A surface crowded with lysines and arginines, broken by loops of mostly small or polar residues, offers a binder much charge to accommodate and little hydrophobic area to cover. That was the problem posed by this site on a YcfA family protein. Every structure and verdict here came from computer prediction, with nothing measured in an assay.

The target sequence: MVKSRRYRGNDIINSLTNKGFERKNSHHIKLILKIDGKKTPIRTKISHSDRTTEISDNIIKKIARQLSFVNSDNKIDWDSFGRFIECSMSYEEYVGYLKDRGVI

The starting design, a 90-residue helical minibinder: ESEEERAERREFRRNMFRQLRSVSRALARGASRSEIQLHIFRLYLVGVQFSDFSPRIERLAQQLQRAFKRGDRRATRRLLRRLARAARRL

Backbone model:
Amino acid sequence: MVKSRRYRGNDIINSLTNKGFERKNSHHIKLILKIDGKKTPIRTKISHSDRTTEISDNIIKKIARQLSFVNSDNKIDWDSFGRFIECSMSYEEYVGYLKDRGVI
Amino acid sequence: ESEEERAERREFRRNMFRQLRSVSRALARGASRSEIQLHIFRLYLVGVQFSDFSPRIERLAQQLQRAFKRGDRRATRRLLRRLARAARRL
Repeated sequence: MVKSRRYRGNDIINSLTNKGFERKNSHHIKLILKIDGKKTPIRTKISHSDRTTEISDNIIKKIARQLSFVNSDNKIDWDSFGRFIECSMSYEEYVGYLKDRGVI
Repeated sequence: ESEEERAERREFRRNMFRQLRSVSRALARGASRSEIQLHIFRLYLVGVQFSDFSPRIERLAQQLQRAFKRGDRRATRRLLRRLARAARRL
């Protein structure tokens, strides 16, 4: 069962910044994962207008894919994404998840 | 395009060529189908991470994954060439 996909931009931003993503404010809010102070390819962005509003399904799907929550059949791993945003997946679990995908 | 965007584009290009080489090396050494599929999946993930720069690369990587899965060797080689060309234009 897919967990609720009703997230505000701030829910995403707060979760990511608490888990080692560096926030940079420019035209968009950019979030880049750093490991040991070094930037990784893992990144997403959120428009400033989406901070306090519910993010559309299409944008949530893009964020989940950019954070590498996809299975080998290219379907989104909604359970892991939900655990990550709702803070029941630790930073260390996420790093392991990324290493299994070969993206870091 | 800003300095930051240029740096991200260079990062995208570097990661694309790294993964394209990994797929090519696996094919050349006759690696197992599952090993080659894993390298192609990793190439697709690079395309997803940087899709704002090139949605076309993401689509081509997805097509490559499907072509390899169905055993279409001609389409697989053609799509690798298209991806290499697209990456050179980044």

Each round made substitutions in the binder and compared the result with the baseline, the best design up to that point.

Round 1 changed arginine 42 to glutamate in the second helix. The arginine had hydrogen-bonded to the backbone of target Arg101 and rested against that residue and Gly102. Set against the baseline, the variant was predicted to bind far worse. No reliable complex emerged, perhaps because a carboxylate cannot donate a hydrogen bond to a backbone carbonyl.

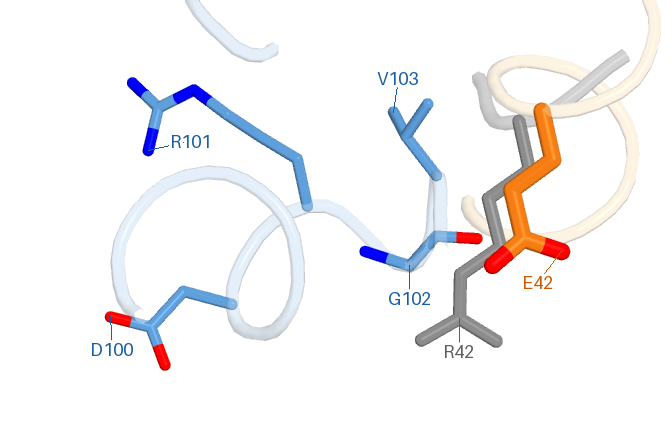
Arginine 42 to glutamate near target Arg101 and Gly102, with the old side chain gray, the new one orange and target residues blue. In every panel, a dashed line is a polar contact in that particular model; the text goes by what most predictions agree on, which may be fewer bonds.

Round 2 changed aspartate 52 to glutamate, also in the second helix, where the aspartate formed salt bridges with target Lys45 and Lys62. The model indicated that this would severely compromise binding. The variant had no dependable placement although its charge was unchanged, suggesting that side-chain length mattered.

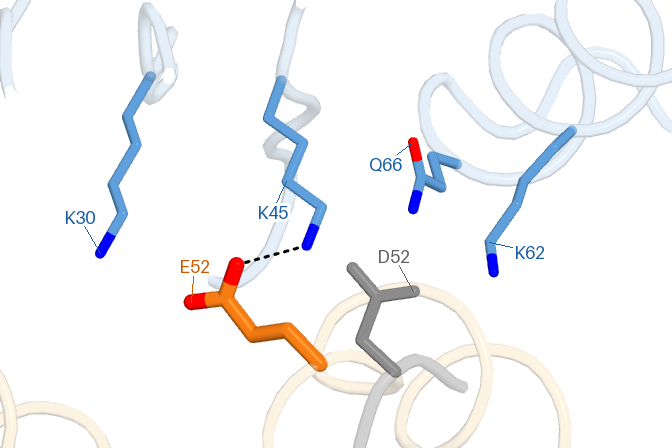
Aspartate 52 to glutamate, with target Lys45 and Lys62.

Round 3 changed glutamate 4 to lysine and asparagine 15 to threonine in the first helix. The glutamate had paired with target Lys24, while the asparagine grazed Pro41. When both were introduced, predicted binding weakened. The new lysine sat near target Lys24 and Lys39, and the threonine made no lasting contact. Repulsion was plausible, but neither substitution was tested alone.

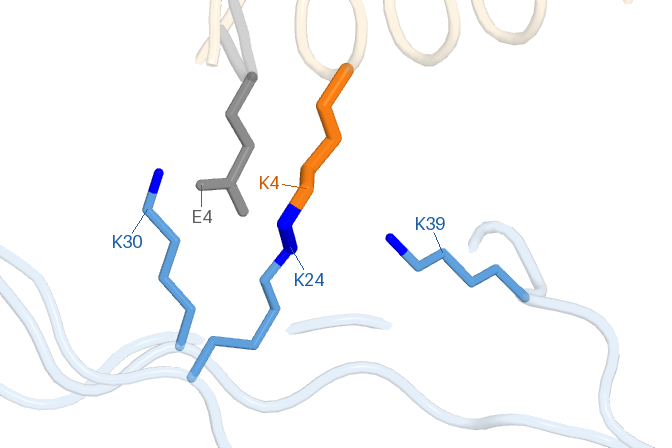
Glutamate 4 to lysine, with target Lys24, Lys30 and Lys39.

Round 4 changed glutamine 49 to glutamate, at a second-helix position lying against target Pro41. The variant's computed binding was far inferior to the baseline's. It could not be placed reliably, possibly because a charge was costly to bury here.

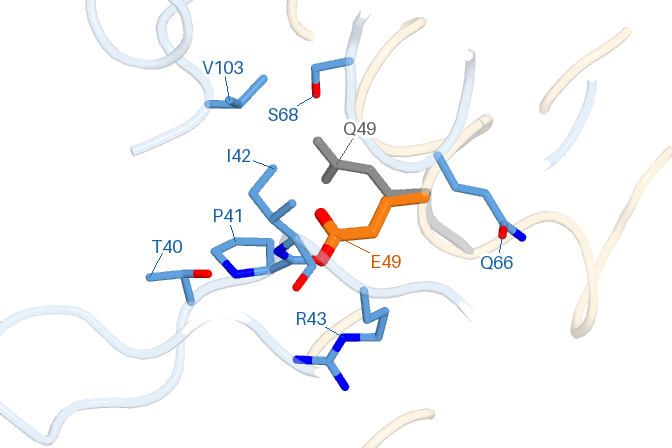
Glutamine 49 to glutamate, laid onto the earlier design's pose, with target Pro41, Gln66 and Ser68.

Round 5 changed glutamate 5 to arginine, at a first-helix position with no regular target contact. This substitution would probably impair binding, according to the prediction. The arginine approached target Lys30, which lost its salt bridge to binder Glu8, so the added positive charge may have disturbed a neighbor's pairing.

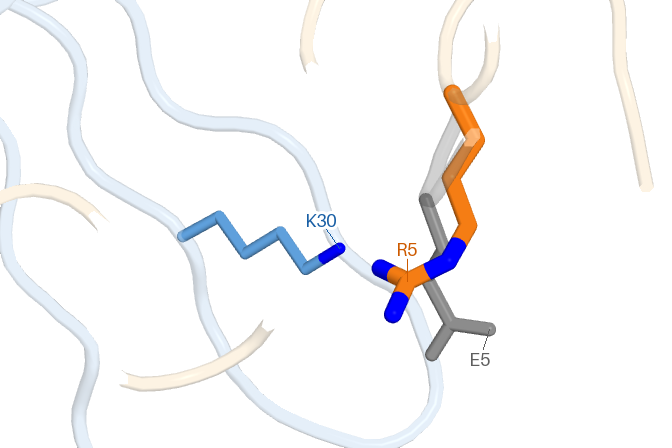
Glutamate 5 to arginine, with target Lys30.

Round 6 changed glutamine 49 to lysine, again replacing the amide beside target Pro41. With lysine introduced, predicted binding fell sharply. No trustworthy pose was found. Since both charges had fared badly, the position seemed to need a neutral side chain.

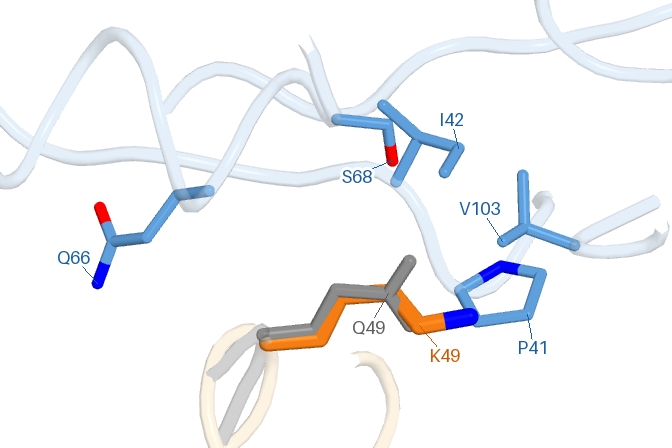
Glutamine 49 to lysine, with target Pro41, Gln66 and Ser68.

Round 7 changed arginine 42 to asparagine and valine 48 to alanine in the second helix. The arginine had engaged target Arg101 and Gly102, and the valine had leaned on Arg65. Compared with the baseline, modelled binding was inferior. Both shorter side chains only brushed their partners, so lost reach at either position could have been responsible.

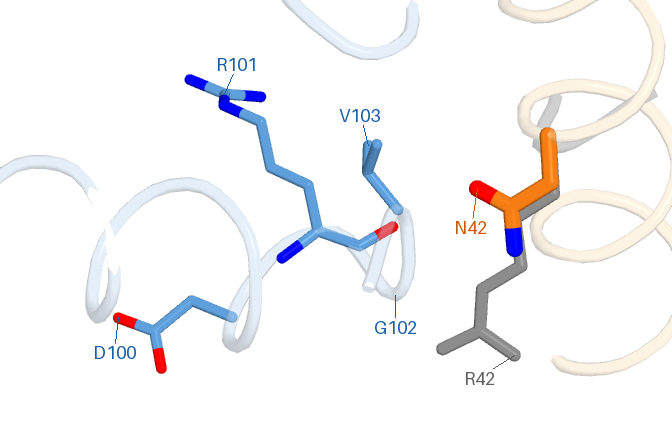
Arginine 42 to asparagine, with target Arg101 and Gly102.

Round 8 changed asparagine 15 to phenylalanine and leucine 38 to glutamine. The asparagine had just reached target Pro41, and the leucine, in the second helix, had no consistent partner. Together they were expected to improve binding greatly, and the variant became the baseline. The phenylalanine covered target Thr40 and Pro41, while the glutamine hydrogen-bonded to the backbone of Arg101 and Gly102. A ring suits proline's nonpolar face and an amide suits exposed backbone, but the credit could not be divided.

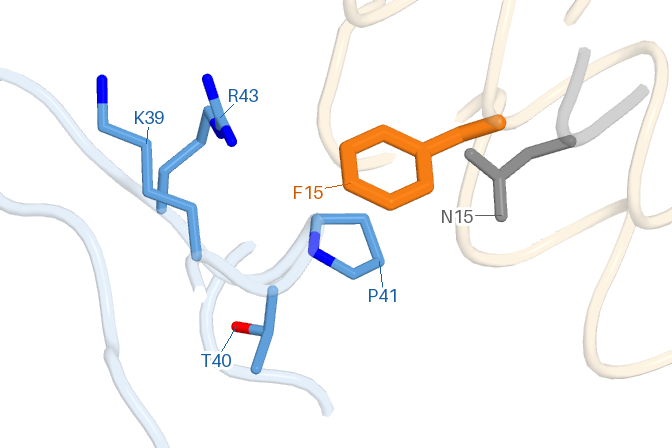
Asparagine 15 to phenylalanine, with target Thr40 and Pro41.

Round 9 changed phenylalanine 15 to tryptophan and phenylalanine 41 to glutamine. The first had covered target Thr40 and Pro41, and the second, in the second helix, lay along Asn71 and Ser72. When the pair was introduced, computed binding weakened. The tryptophan retained only target Pro41, and the glutamine hydrogen-bonded to Asn74 and the Asn71 backbone. Those bonds may not have repaid the packing lost across the two positions.

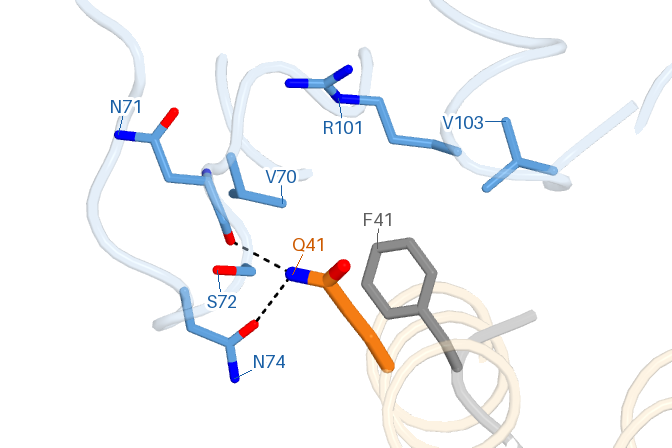
Phenylalanine 41 to glutamine, with target Asn71, Ser72 and Asn74.

Round 10 changed aspartate 52 to glutamate in the new baseline, where the aspartate still bridged target Lys45 and Lys62. The variant was predicted to be a far poorer binder. Glutamate held target Lys45 but lost Lys62, suggesting that the extra methylene carried the charge out of the spot serving both.

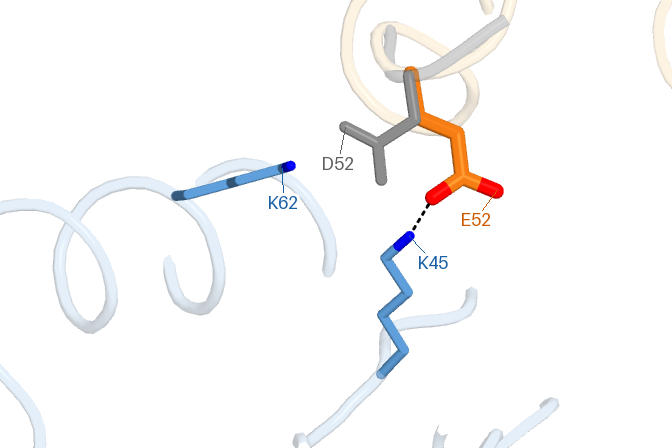
Aspartate 52 to glutamate, with target Lys45 and Lys62.

Round 11 changed histidine 39 to leucine, at a second-helix position with no persistent target contact. By the model's account, this would badly compromise binding. Leucine found no partner either, but neighboring binder Gln38 lost both backbone hydrogen bonds and binder Phe15 slipped off target Thr40. The effect appeared indirect, and the contacts did not reveal its cause.

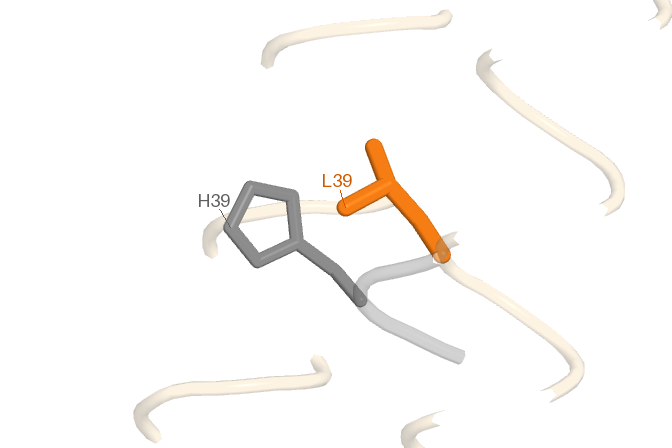
Histidine 39 to leucine, with no target residue close enough to be drawn.

Round 12 changed arginine 42 to tyrosine and, in the third helix, glutamate 58 to tyrosine. In this baseline the arginine hydrogen-bonded to the backbone of target Gly102, and the glutamate paired with Arg65. With both tyrosines in place, predicted binding declined. Binder Tyr42 rested on target Arg101 and Gly102 without the hydrogen bond, and binder Tyr58 scarcely met target Arg65. Either loss could have accounted for the result.

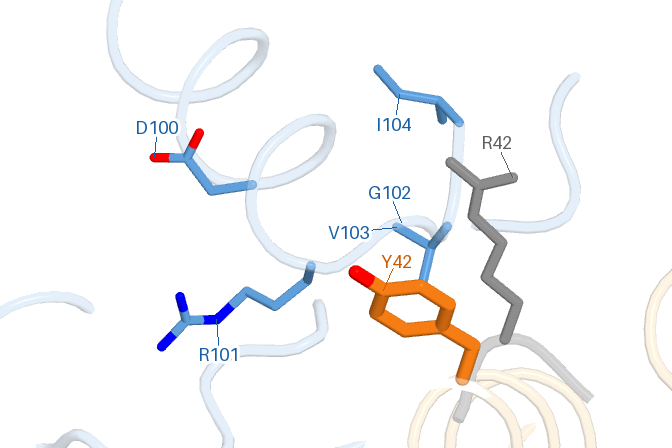
Arginine 42 to tyrosine, with target Arg101 and Gly102.

Round 13 changed tyrosine 44 to tryptophan in the second helix, where the tyrosine hydrogen-bonded to target Arg65 and Asn74. Set against the baseline, the variant had superior computed binding and replaced it. The indole lay against target Val70 and Asn74, so broader nonpolar coverage apparently outweighed the hydrogen bonds given up.

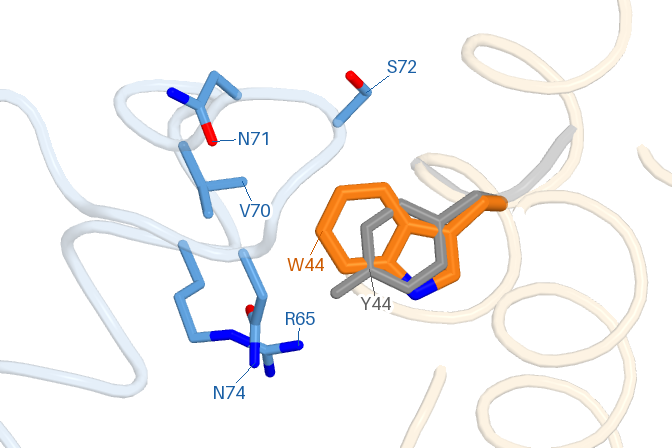
Tyrosine 44 to tryptophan, with target Arg65, Val70 and Asn74.

Round 14 changed valine 48 to glutamine, where the valine leaned on target Arg65. The prediction was that binding would probably suffer. Glutamine kept that contact and added a hydrogen bond to the same residue's backbone, but binder Gln49 shifted away from target Ile42 and Ser68. The longer side chain may have unsettled its neighbor.

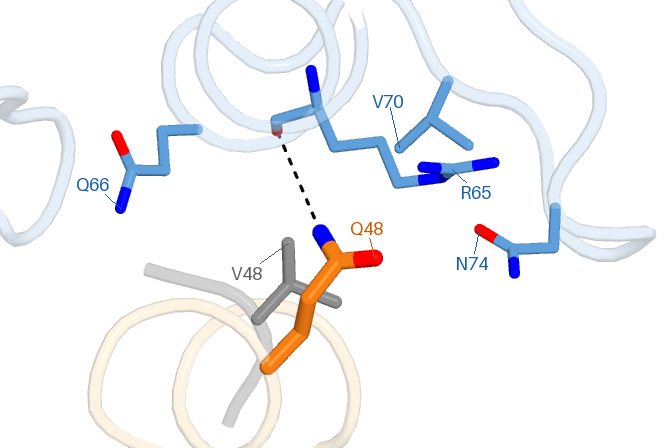
Valine 48 to glutamine, with target Arg65 and Gln66.

Round 15 changed tryptophan 44 to glutamine, removing the ring from target Val70 and Asn74. Once this was introduced, modelled binding dropped steeply. Glutamine made no stable contact, and binder Phe15 and Gln38 also lost interactions, consistent with a large aromatic steadying the wider interface.

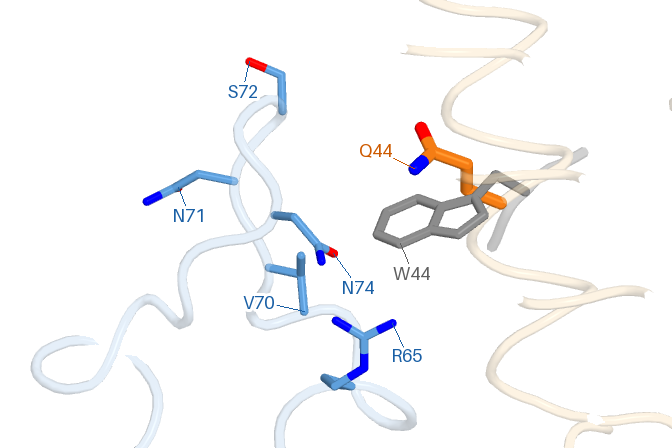
Tryptophan 44 to glutamine, with target Val70 and Asn74.

Round 16 changed arginine 42 to lysine, replacing the hydrogen-bond donor to the backbone of target Gly102. The variant's predicted binding was indistinguishable from that of the baseline, which was kept. Lysine only skimmed target Gly102 and Val103. Given the other variants here, a long, positive side chain seemed to matter more than that particular bond.

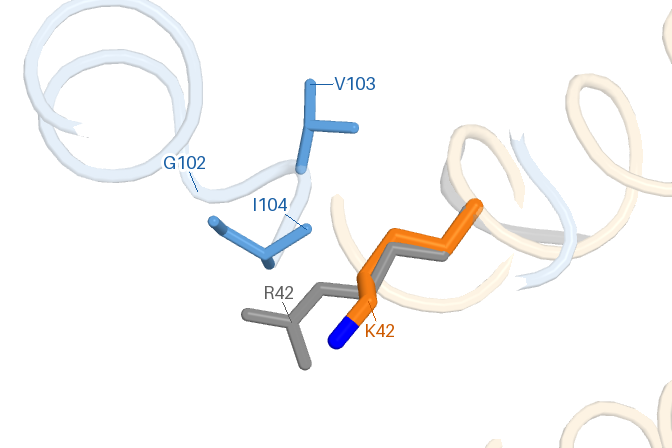
Arginine 42 to lysine, with target Gly102 and Val103.

Round 17 changed phenylalanine 41 to tyrosine, where the ring sat against target Asn71, Ser72 and Val103. This substitution was expected to improve binding, and it entered the baseline. Tyrosine preserved that packing and hydrogen-bonded to the backbone of target Val70, while binder Lys69 gained a bond to the backbone of target Ser72. Unlike the earlier glutamine, it added a polar contact without surrendering the ring, which probably explained the gain.

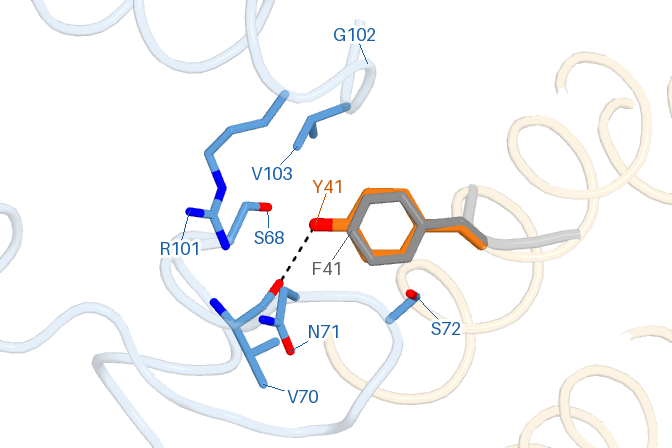
Phenylalanine 41 to tyrosine, with target Val70, Asn71, Ser72 and Val103.

Round 18 changed glutamate 4 to aspartate, where the glutamate now hydrogen-bonded to target Ser26 and paired with Lys30. When it was introduced, predicted binding was essentially unchanged, and the baseline stood. Aspartate kept the hydrogen bond but not the salt bridge, perhaps a small loss because binder Glu8 also served that lysine.

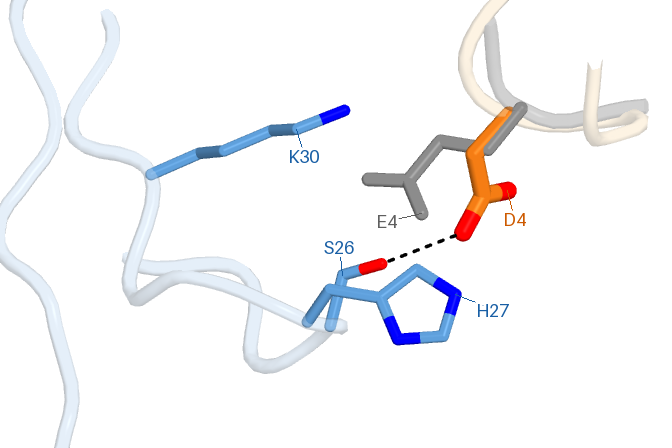
Glutamate 4 to aspartate, with target Ser26 and Lys30.

The best design was the round 17 variant, carrying asparagine 15 to phenylalanine, leucine 38 to glutamine, phenylalanine 41 to tyrosine and tyrosine 44 to tryptophan. Its interface was modelled with confidence, and its predicted binding was far better than the starting design's.

Its sequence: ESEEERAERREFRRFMFRQLRSVSRALARGASRSEIQQHIYRLWLVGVQFSDFSPRIERLAQQLQRAFKRGDRRATRRLLRRLARAARRL

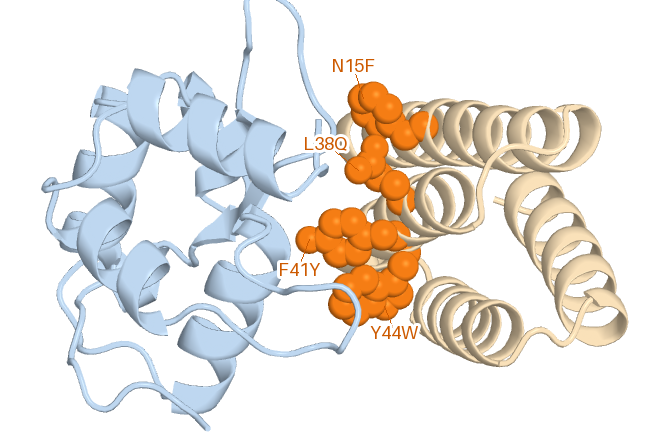
The whole final complex, with the target pale blue, the binder pale orange and side chains that differ from the start as orange spheres.

Overall, the predictions favored aromatic side chains on the target's loops and acids facing its basic residues. Binder Trp44 and Tyr41 suited the loop from target Val70 to Asn74. Binder Phe15 over target Pro41 and binder Gln38 beside target Gly102 were supported as a pair. The binder also did best with aspartate at 52 between target Lys45 and Lys62, neutral glutamine at 49, compact valine at 48, and arginine or lysine at 42. Its glutamates at 4, 8, 11 and 58 met the remaining positive charges, with aspartate tolerated at 4.

The predictions argued against positive charge at the start of the first helix, either charge at 49, a longer acid at 52, and trading interface rings for amides. They also cautioned against treating untouched positions as free, since binder His39 made no steady target contact yet was costly to replace with leucine.